Substitutions in a minibinder against a cupin domain protein

The starting design was a 64-residue minibinder modelled against a cupin domain-containing protein from Desulfovibrionaceae. All structures and binding effects were predicted in silico rather than measured.

Target: MRQDERNTDVGDRVVFENDEFRIWSIHVPPGGWLHFHRHTRPYYWTVLTEGKARSYHHDGSVWDTQYTVGDTKYLKDLSEDNVFIHDVLNTGDTTLIFSTVELFRQPK

Starting design: MSPLEQILRYLDAVERGEGPANWPALIGELALRLPEEEQRELRAVYERRPRRRRRRRRDAPAAV

Predicted complex (target, then binder):
Amino acid sequence: MRQDERNTDVGDRVVFENDEFRIWSIHVPPGGWLHFHRHTRPYYWTVLTEGKARSYHHDGSVWDTQYTVGDTKYLKDLSEDNVFIHDVLNTGDTTLIFSTVELFRQPK
Amino acid sequence: MSPLEQILRYLDAVERGEGPANWPALIGELALRLPEEEQRELRAVYERRPRRRRRRRRDAPAAV
């Protein structure tokens, strides 16, 4: 991998993109760490495996999450003027797999 | 002043009630600039003095 700007990348691999949305495939093995990254677009994710993670958010909060296959979260109020910056540490013994969709338009 | 030192100063100011209103975004943007080793150090800082510790089963703000 060349020196990509990982601080703007949402995931590992783009699996689909058109002019409306981009879909990422994200794999986080046990002990794996998605470094701090920025979200500036509305997006949602669905977890495809069970597991758990710890995230550190830009507001100093610490989040421990347990995942069940199919869990889905939609974050709609993001823009260049309202960003969300965090990391994700896989604290479990499974590989976390996410399907994450970035939306290029602000929802109404 | 290094980005990590700036983050620590903002956190100290926020603890005193003195940080700018947009301090979370400011700290976050600085964190993106940190090399991996310093991001680990920032993570350790949050572990020692979190502003809030949350437990969720299904509502993580973002997995990624």

The binder's second helix lay against target Phe36, Arg38, His58, Asp59 and Ile85. Its third helix crossed target Trp33, Phe36, Arg54 and Tyr56, and an arginine-rich stretch led into a tail that followed the target strand around Trp63. Each step made substitutions in the binder and was compared with the best design so far, the incumbent.

1. Glu47Asp shortened a side chain that formed a salt bridge with target Arg54 and a hydrogen bond with target Tyr56. Predicted binding improved, and the variant became the incumbent. Asp47 kept both interactions, while binder Tyr46 gained contact with target Val62 and a hydrogen bond to the target's His57 backbone. The shorter acid may have let the helix settle closer.

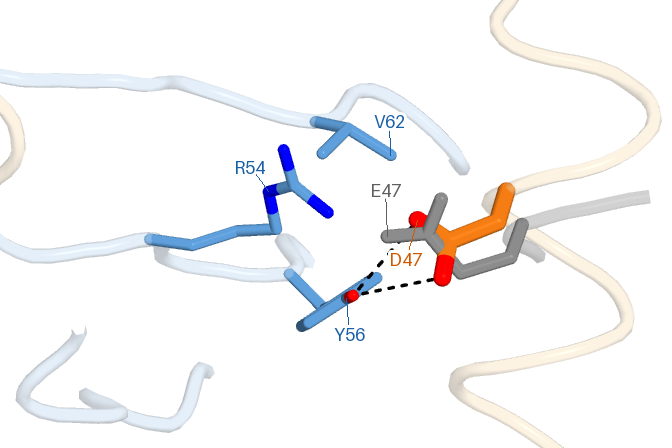
Glu47Asp beside target Arg54, Tyr56 and Val62, with the old side chain gray, the new one orange and target residues blue. Dashes in these pictures mark polar contacts in a single prediction; the text counts only contacts that most of the models share.

2. Tyr46Gln + Ala62Ser replaced the ring lying on target Tyr56, Gly60 and Val62, and an alanine that grazed target Trp45, Ser55 and His57. The variant was expected to be a much weaker binder and could not be placed reliably. Losing the ring's broad surface was a plausible cause, though neither substitution was tested alone.

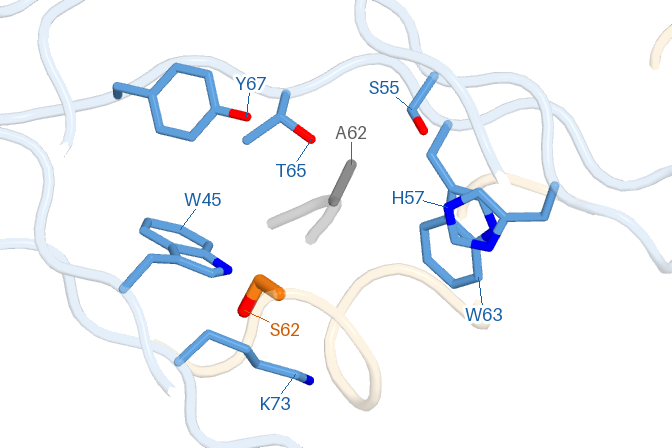
Ala62Ser near target Trp45, Ser55 and His57, overlaid on the earlier design's pose.

3. Pro24Gln changed a second-helix residue resting against target His58 and Asp59. This was expected to hurt badly. Gln24 touched only Asp59, and distant binder Val64 lost target Trp45. Proline's compact, rigid ring probably fitted this loop better than a flexible polar chain.

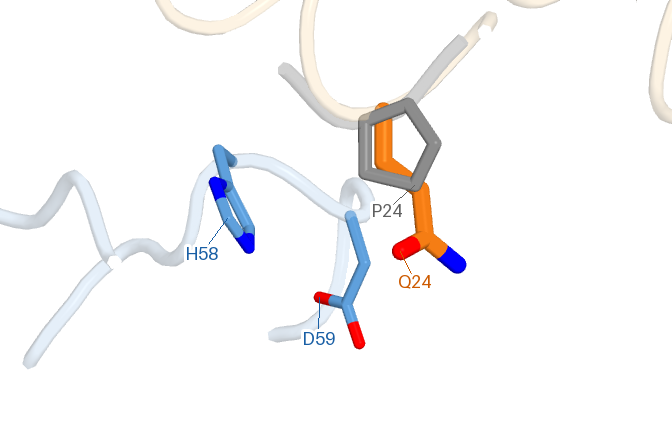
Pro24Gln with target His58 and Asp59.

4. Gly28Ser + Arg43Glu + Tyr46Arg altered a glycine skimming target His58 and Ile85, an arginine against target Trp33 and Tyr56, and the tyrosine beside target Gly60. Predicted binding was sharply reduced, and no dependable pose emerged. Removing the ring or placing an acid near target Asp87 could each have contributed.

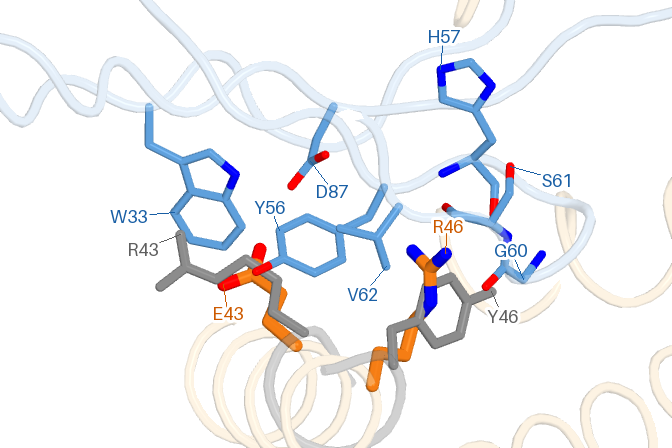
Tyr46Arg and Arg43Glu near target Trp33, Tyr56 and Asp87, overlaid on the earlier design's pose.

5. Arg43His + Pro61Leu exchanged the arginine on target Trp33 and Tyr56, and a proline by then only brushing target Trp45, Thr65 and Lys73. The pair was expected to help and was carried forward. His43 retained both aromatic neighbours and hydrogen-bonded to target Asp87. Leu61 settled against target Trp45 and Asp71, and binder Ala31 met target Phe36. Either the new polar bond or leucine's larger nonpolar surface could have supplied the gain.

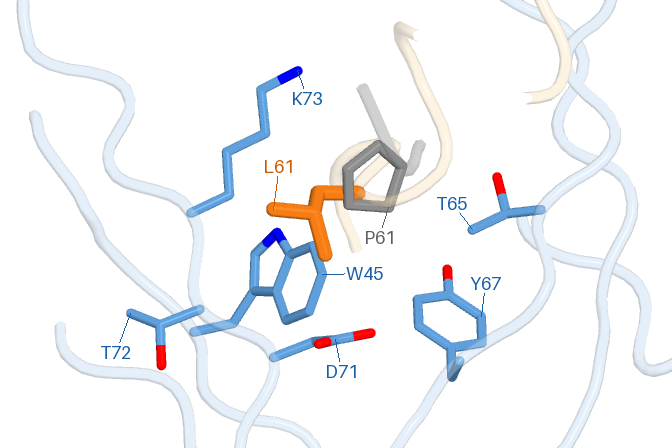
Pro61Leu among target Trp45, Tyr67 and Asp71.

6. Glu29Phe + Arg33Glu + Arg57Pro replaced a glutamate that paired with target Arg38 and touched target Ile85, plus two arginines without lasting contacts. A much weaker binder was expected. Phe29 lay against target Arg38, Val83 and Ile85 but could form no salt bridge, and Glu33 only grazed target Arg6. Binder Trp23 and Pro24 lost target Asp59 and His58, respectively, suggesting that the second helix had shifted.

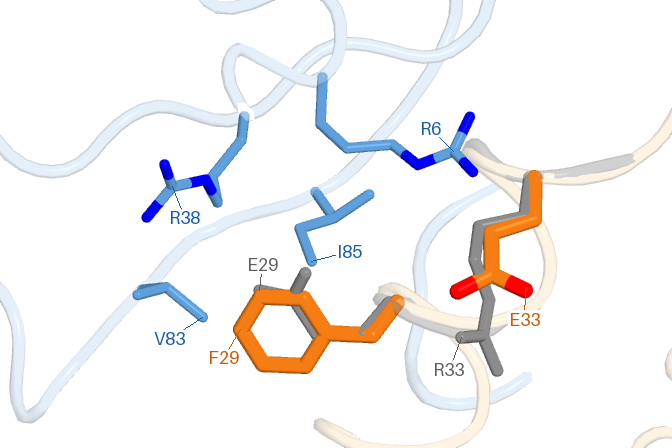
Glu29Phe and Arg33Glu with target Arg6, Arg38, Val83 and Ile85.

7. Arg40Pro + Arg57Pro put prolines in place of a third-helix arginine touching target Trp33 and the unengaged tail arginine. Predicted binding was greatly reduced. Pro40 still met Trp33 and Pro57 brushed target Trp63, but binder Glu29 lost target Ile85. Proline lacks the backbone hydrogen a helix needs, so distortion at position 40 was the likelier explanation.

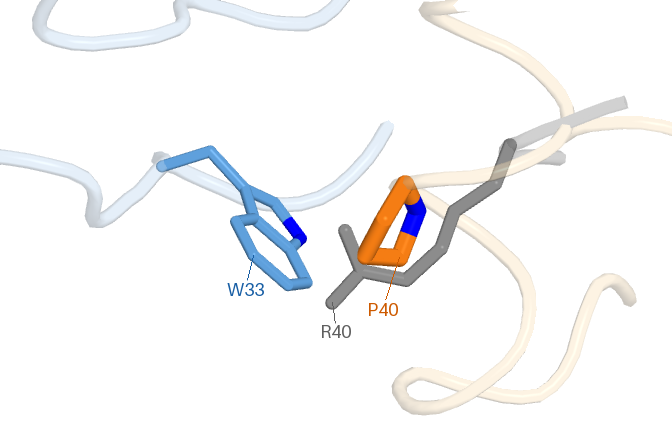
Arg40Pro beside target Trp33.

8. Asp47Tyr + Arg55Gln + Ala63Ile changed the acid bound to target Arg54 and Tyr56, an arginine on target Trp63, and an alanine against target Leu75 and Phe84. Together they were expected to hurt severely, and the modelled placement was uncertain. Tyrosine could not preserve the salt bridge, although crowding at position 63 might also have mattered.

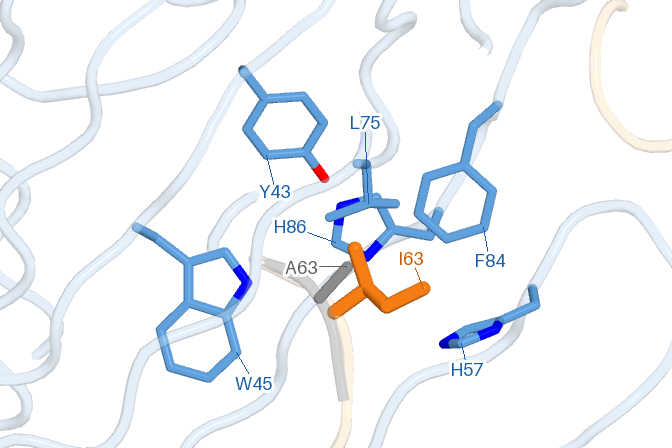
Ala63Ile near target Tyr43, Leu75 and Phe84.

9. Glu29Phe, on its own, replaced the partner of target Arg38. Predicted binding was reduced. Phe29 again covered target Arg38, Val83 and Ile85, while binder Trp23 and Pro24 again lost their Asp59 and His58 contacts on the target. Added nonpolar surface apparently did not repay the lost charge pairing and loop contacts.

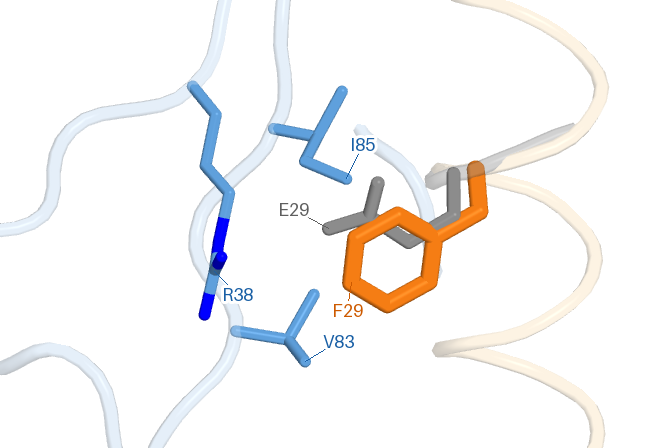
Glu29Phe with target Arg38, Val83 and Ile85.

10. Arg40Leu swapped the arginine on target Trp33 for a helix-compatible hydrophobic residue. Predicted binding was essentially unchanged, and the incumbent stayed. Leu40 kept the tryptophan contact, though binder Leu61 lost target Trp45 and Asp71. Position 40 seemed not to require a positive charge.

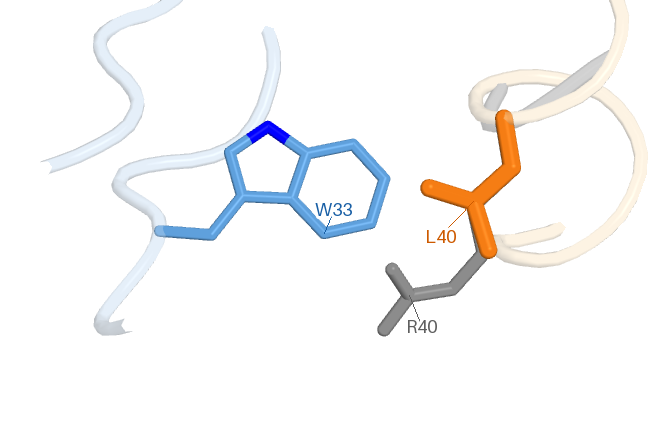
Arg40Leu against target Trp33.

11. Gln39Asp + Tyr46Asp + Asp59Glu altered binder residues touching target Trp33 and Phe36, target Tyr56 and Val62, and target Trp63, respectively. The result was expected to be a far weaker binder, with no trustworthy pose. Short, charged aspartates were probably poor covers for the largely aromatic surface under the third helix.

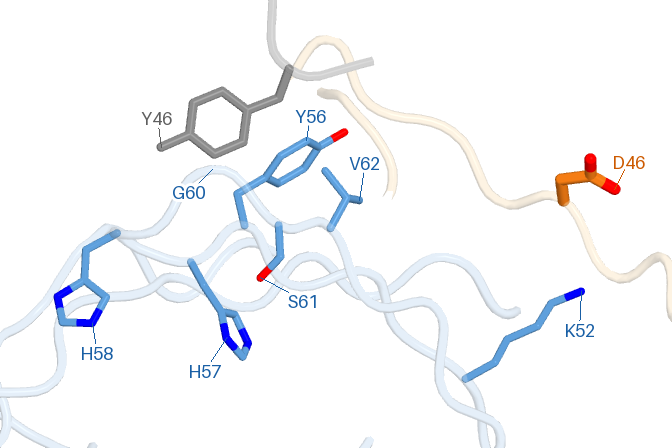
Tyr46Asp near target Tyr56, Gly60 and Val62, overlaid on the earlier design's pose.

12. Ile27Val + Pro50Glu + Arg57Pro changed an isoleucine grazing target His58 and two residues with no persistent contacts. This variant was expected to be a stronger binder and became the incumbent. Val27 still grazed His58, Glu50 reached target Val62, Pro57 met target Asp64, and binder Arg58 gained target Trp63. Removing a helical proline or stiffening the tail might have helped. Arg57Pro's presence here also suggested that it did not by itself explain steps 6 and 7.

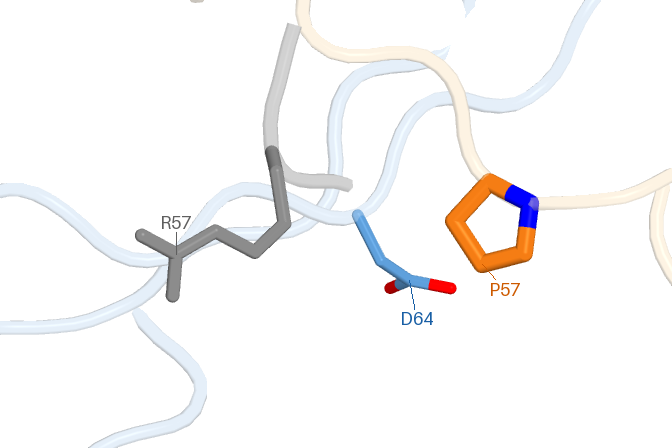
Arg57Pro beside target Asp64, with the old binder overlaid on the new pose.

13. Glu29Phe + Ala63Pro replaced the glutamate paired with target Arg38 and an alanine now in light contact with target Tyr43, Trp45, His86 and Val88. The combination was expected to hurt. Phe29 made its earlier contacts, and Pro63 nestled against target His57, Leu75 and Phe84. The new tail contacts apparently failed to offset the missing salt bridge.

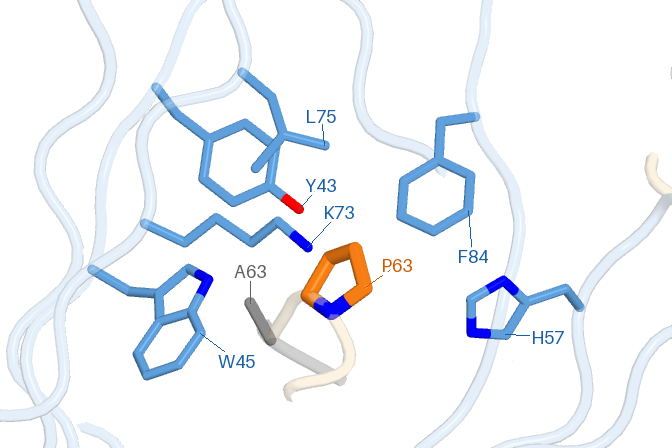
Ala63Pro near target His57, Leu75 and Phe84, with the old binder overlaid on the new pose.

14. Ala31Glu enlarged a small residue lying against target Phe36. The variant was expected to be a weaker binder. Glu31 still touched that ring, but binder Leu42 no longer did, and binder Tyr46 lost target Val62 and its bond to the target's His57 backbone. The longer, charged side chain probably nudged the third helix away.

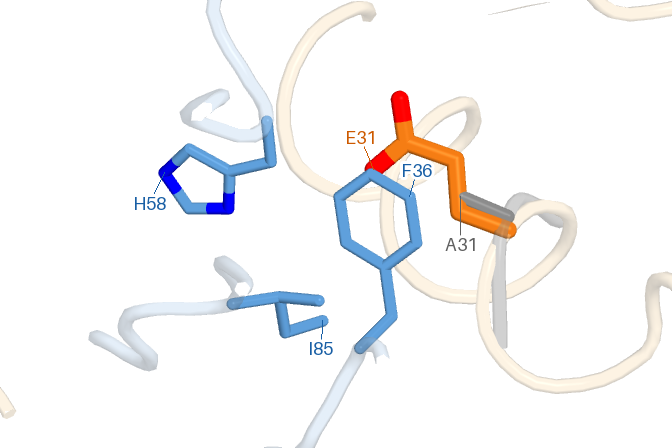
Ala31Glu with target Phe36, His58 and Ile85.

15. Leu32Lys + Tyr46Arg + Arg58Glu changed a leucine seated among target Phe36, His37, Arg38 and Ile85, the tyrosine on target Tyr56, and an arginine on target Trp63. Predicted binding fell steeply, and the model found no convincing arrangement. Charges replaced central hydrophobic contacts on both helices, a likely cause, though individual effects were unresolved.

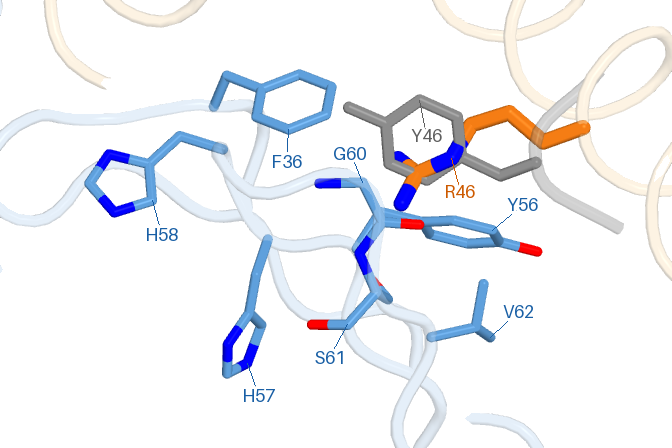
Tyr46Arg near target Tyr56, His57 and Val62, overlaid on the earlier design's pose.

16. Glu29Phe + Asp59Ser + Ala60Gly altered the partner of target Arg38, an aspartate brushing target Trp63, and an alanine that touched Trp63 and bonded through its backbone to target Thr65. Predicted binding was reduced. Ser59 made only light contacts, Gly60 kept the backbone bond but lost Trp63, and binder Arg58 gained backbone bonds with target Val62 and Asp64. As in step 13, tail changes did not appear to compensate for Phe29.

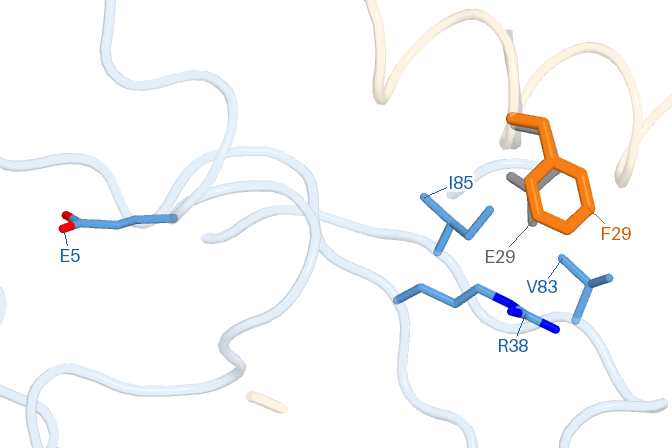
Glu29Phe near target Arg38, Val83 and Ile85.

17. Arg33Glu reversed the charge of a second-helix residue without a regular target partner. It was expected to make little difference and was not retained. Glu33 also found no partner, which probably explained the tolerance. Binder Arg58, Ala60 and Leu61 lost contacts without an evident cost.

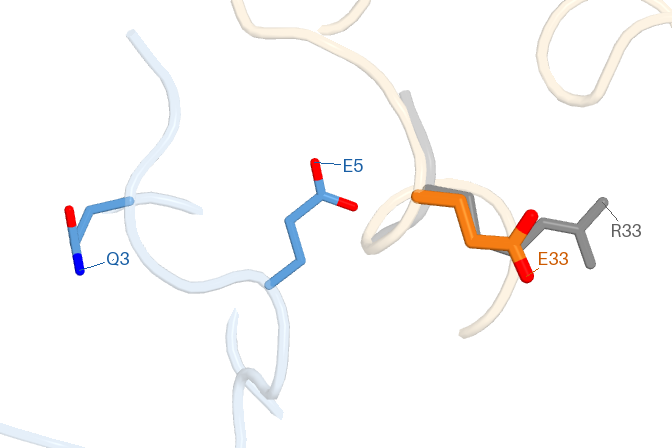
Arg33Glu near target Gln3 and Glu5.

The best design was the incumbent from step 12, carrying Ile27Val + Arg43His + Glu47Asp + Pro50Glu + Arg57Pro + Pro61Leu. It had a confidently modelled interface and was expected to be a much stronger binder than the start.

Final design: MSPLEQILRYLDAVERGEGPANWPALVGELALRLPEEEQRELHAVYDRRERRRRRRPRDALAAV

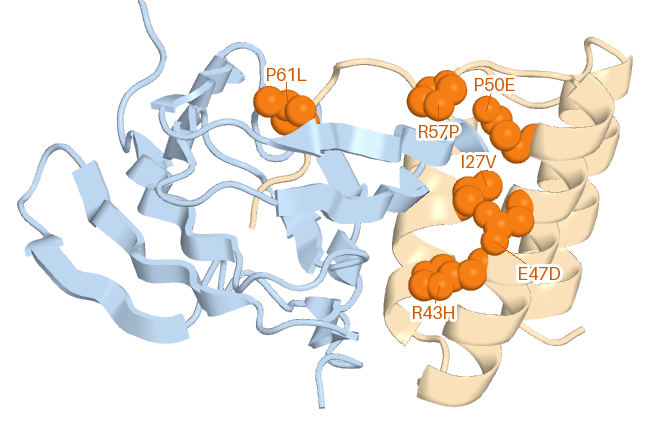
The final complex, with the target pale blue, the binder pale orange and side chains that differ from the start as orange spheres.

The predictions favored a nonpolar centre flanked by acids facing the target's arginines: binder Glu29 at target Arg38, and Asp47, in preference to glutamate, at target Arg54 and Tyr56. Single substitutions also supported compact Pro24 at the target's His58 loop and small Ala31 against target Phe36. Evidence from combined substitutions favored aromatic Tyr46 over target Tyr56 and Val62, hydrophobic Leu32 by target Phe36 and Ile85, hydrogen-bonding His43 near target Asp87, and Leu61 against target Trp45. Binder position 40 accepted arginine or leucine, position 33 accepted either charge, and the tail's shifting contacts were a poor guide to outcome. The predictions argued against trading the salt bridges for aromatic rings, putting charges at positions 31, 32 or 46, and placing proline within the third helix.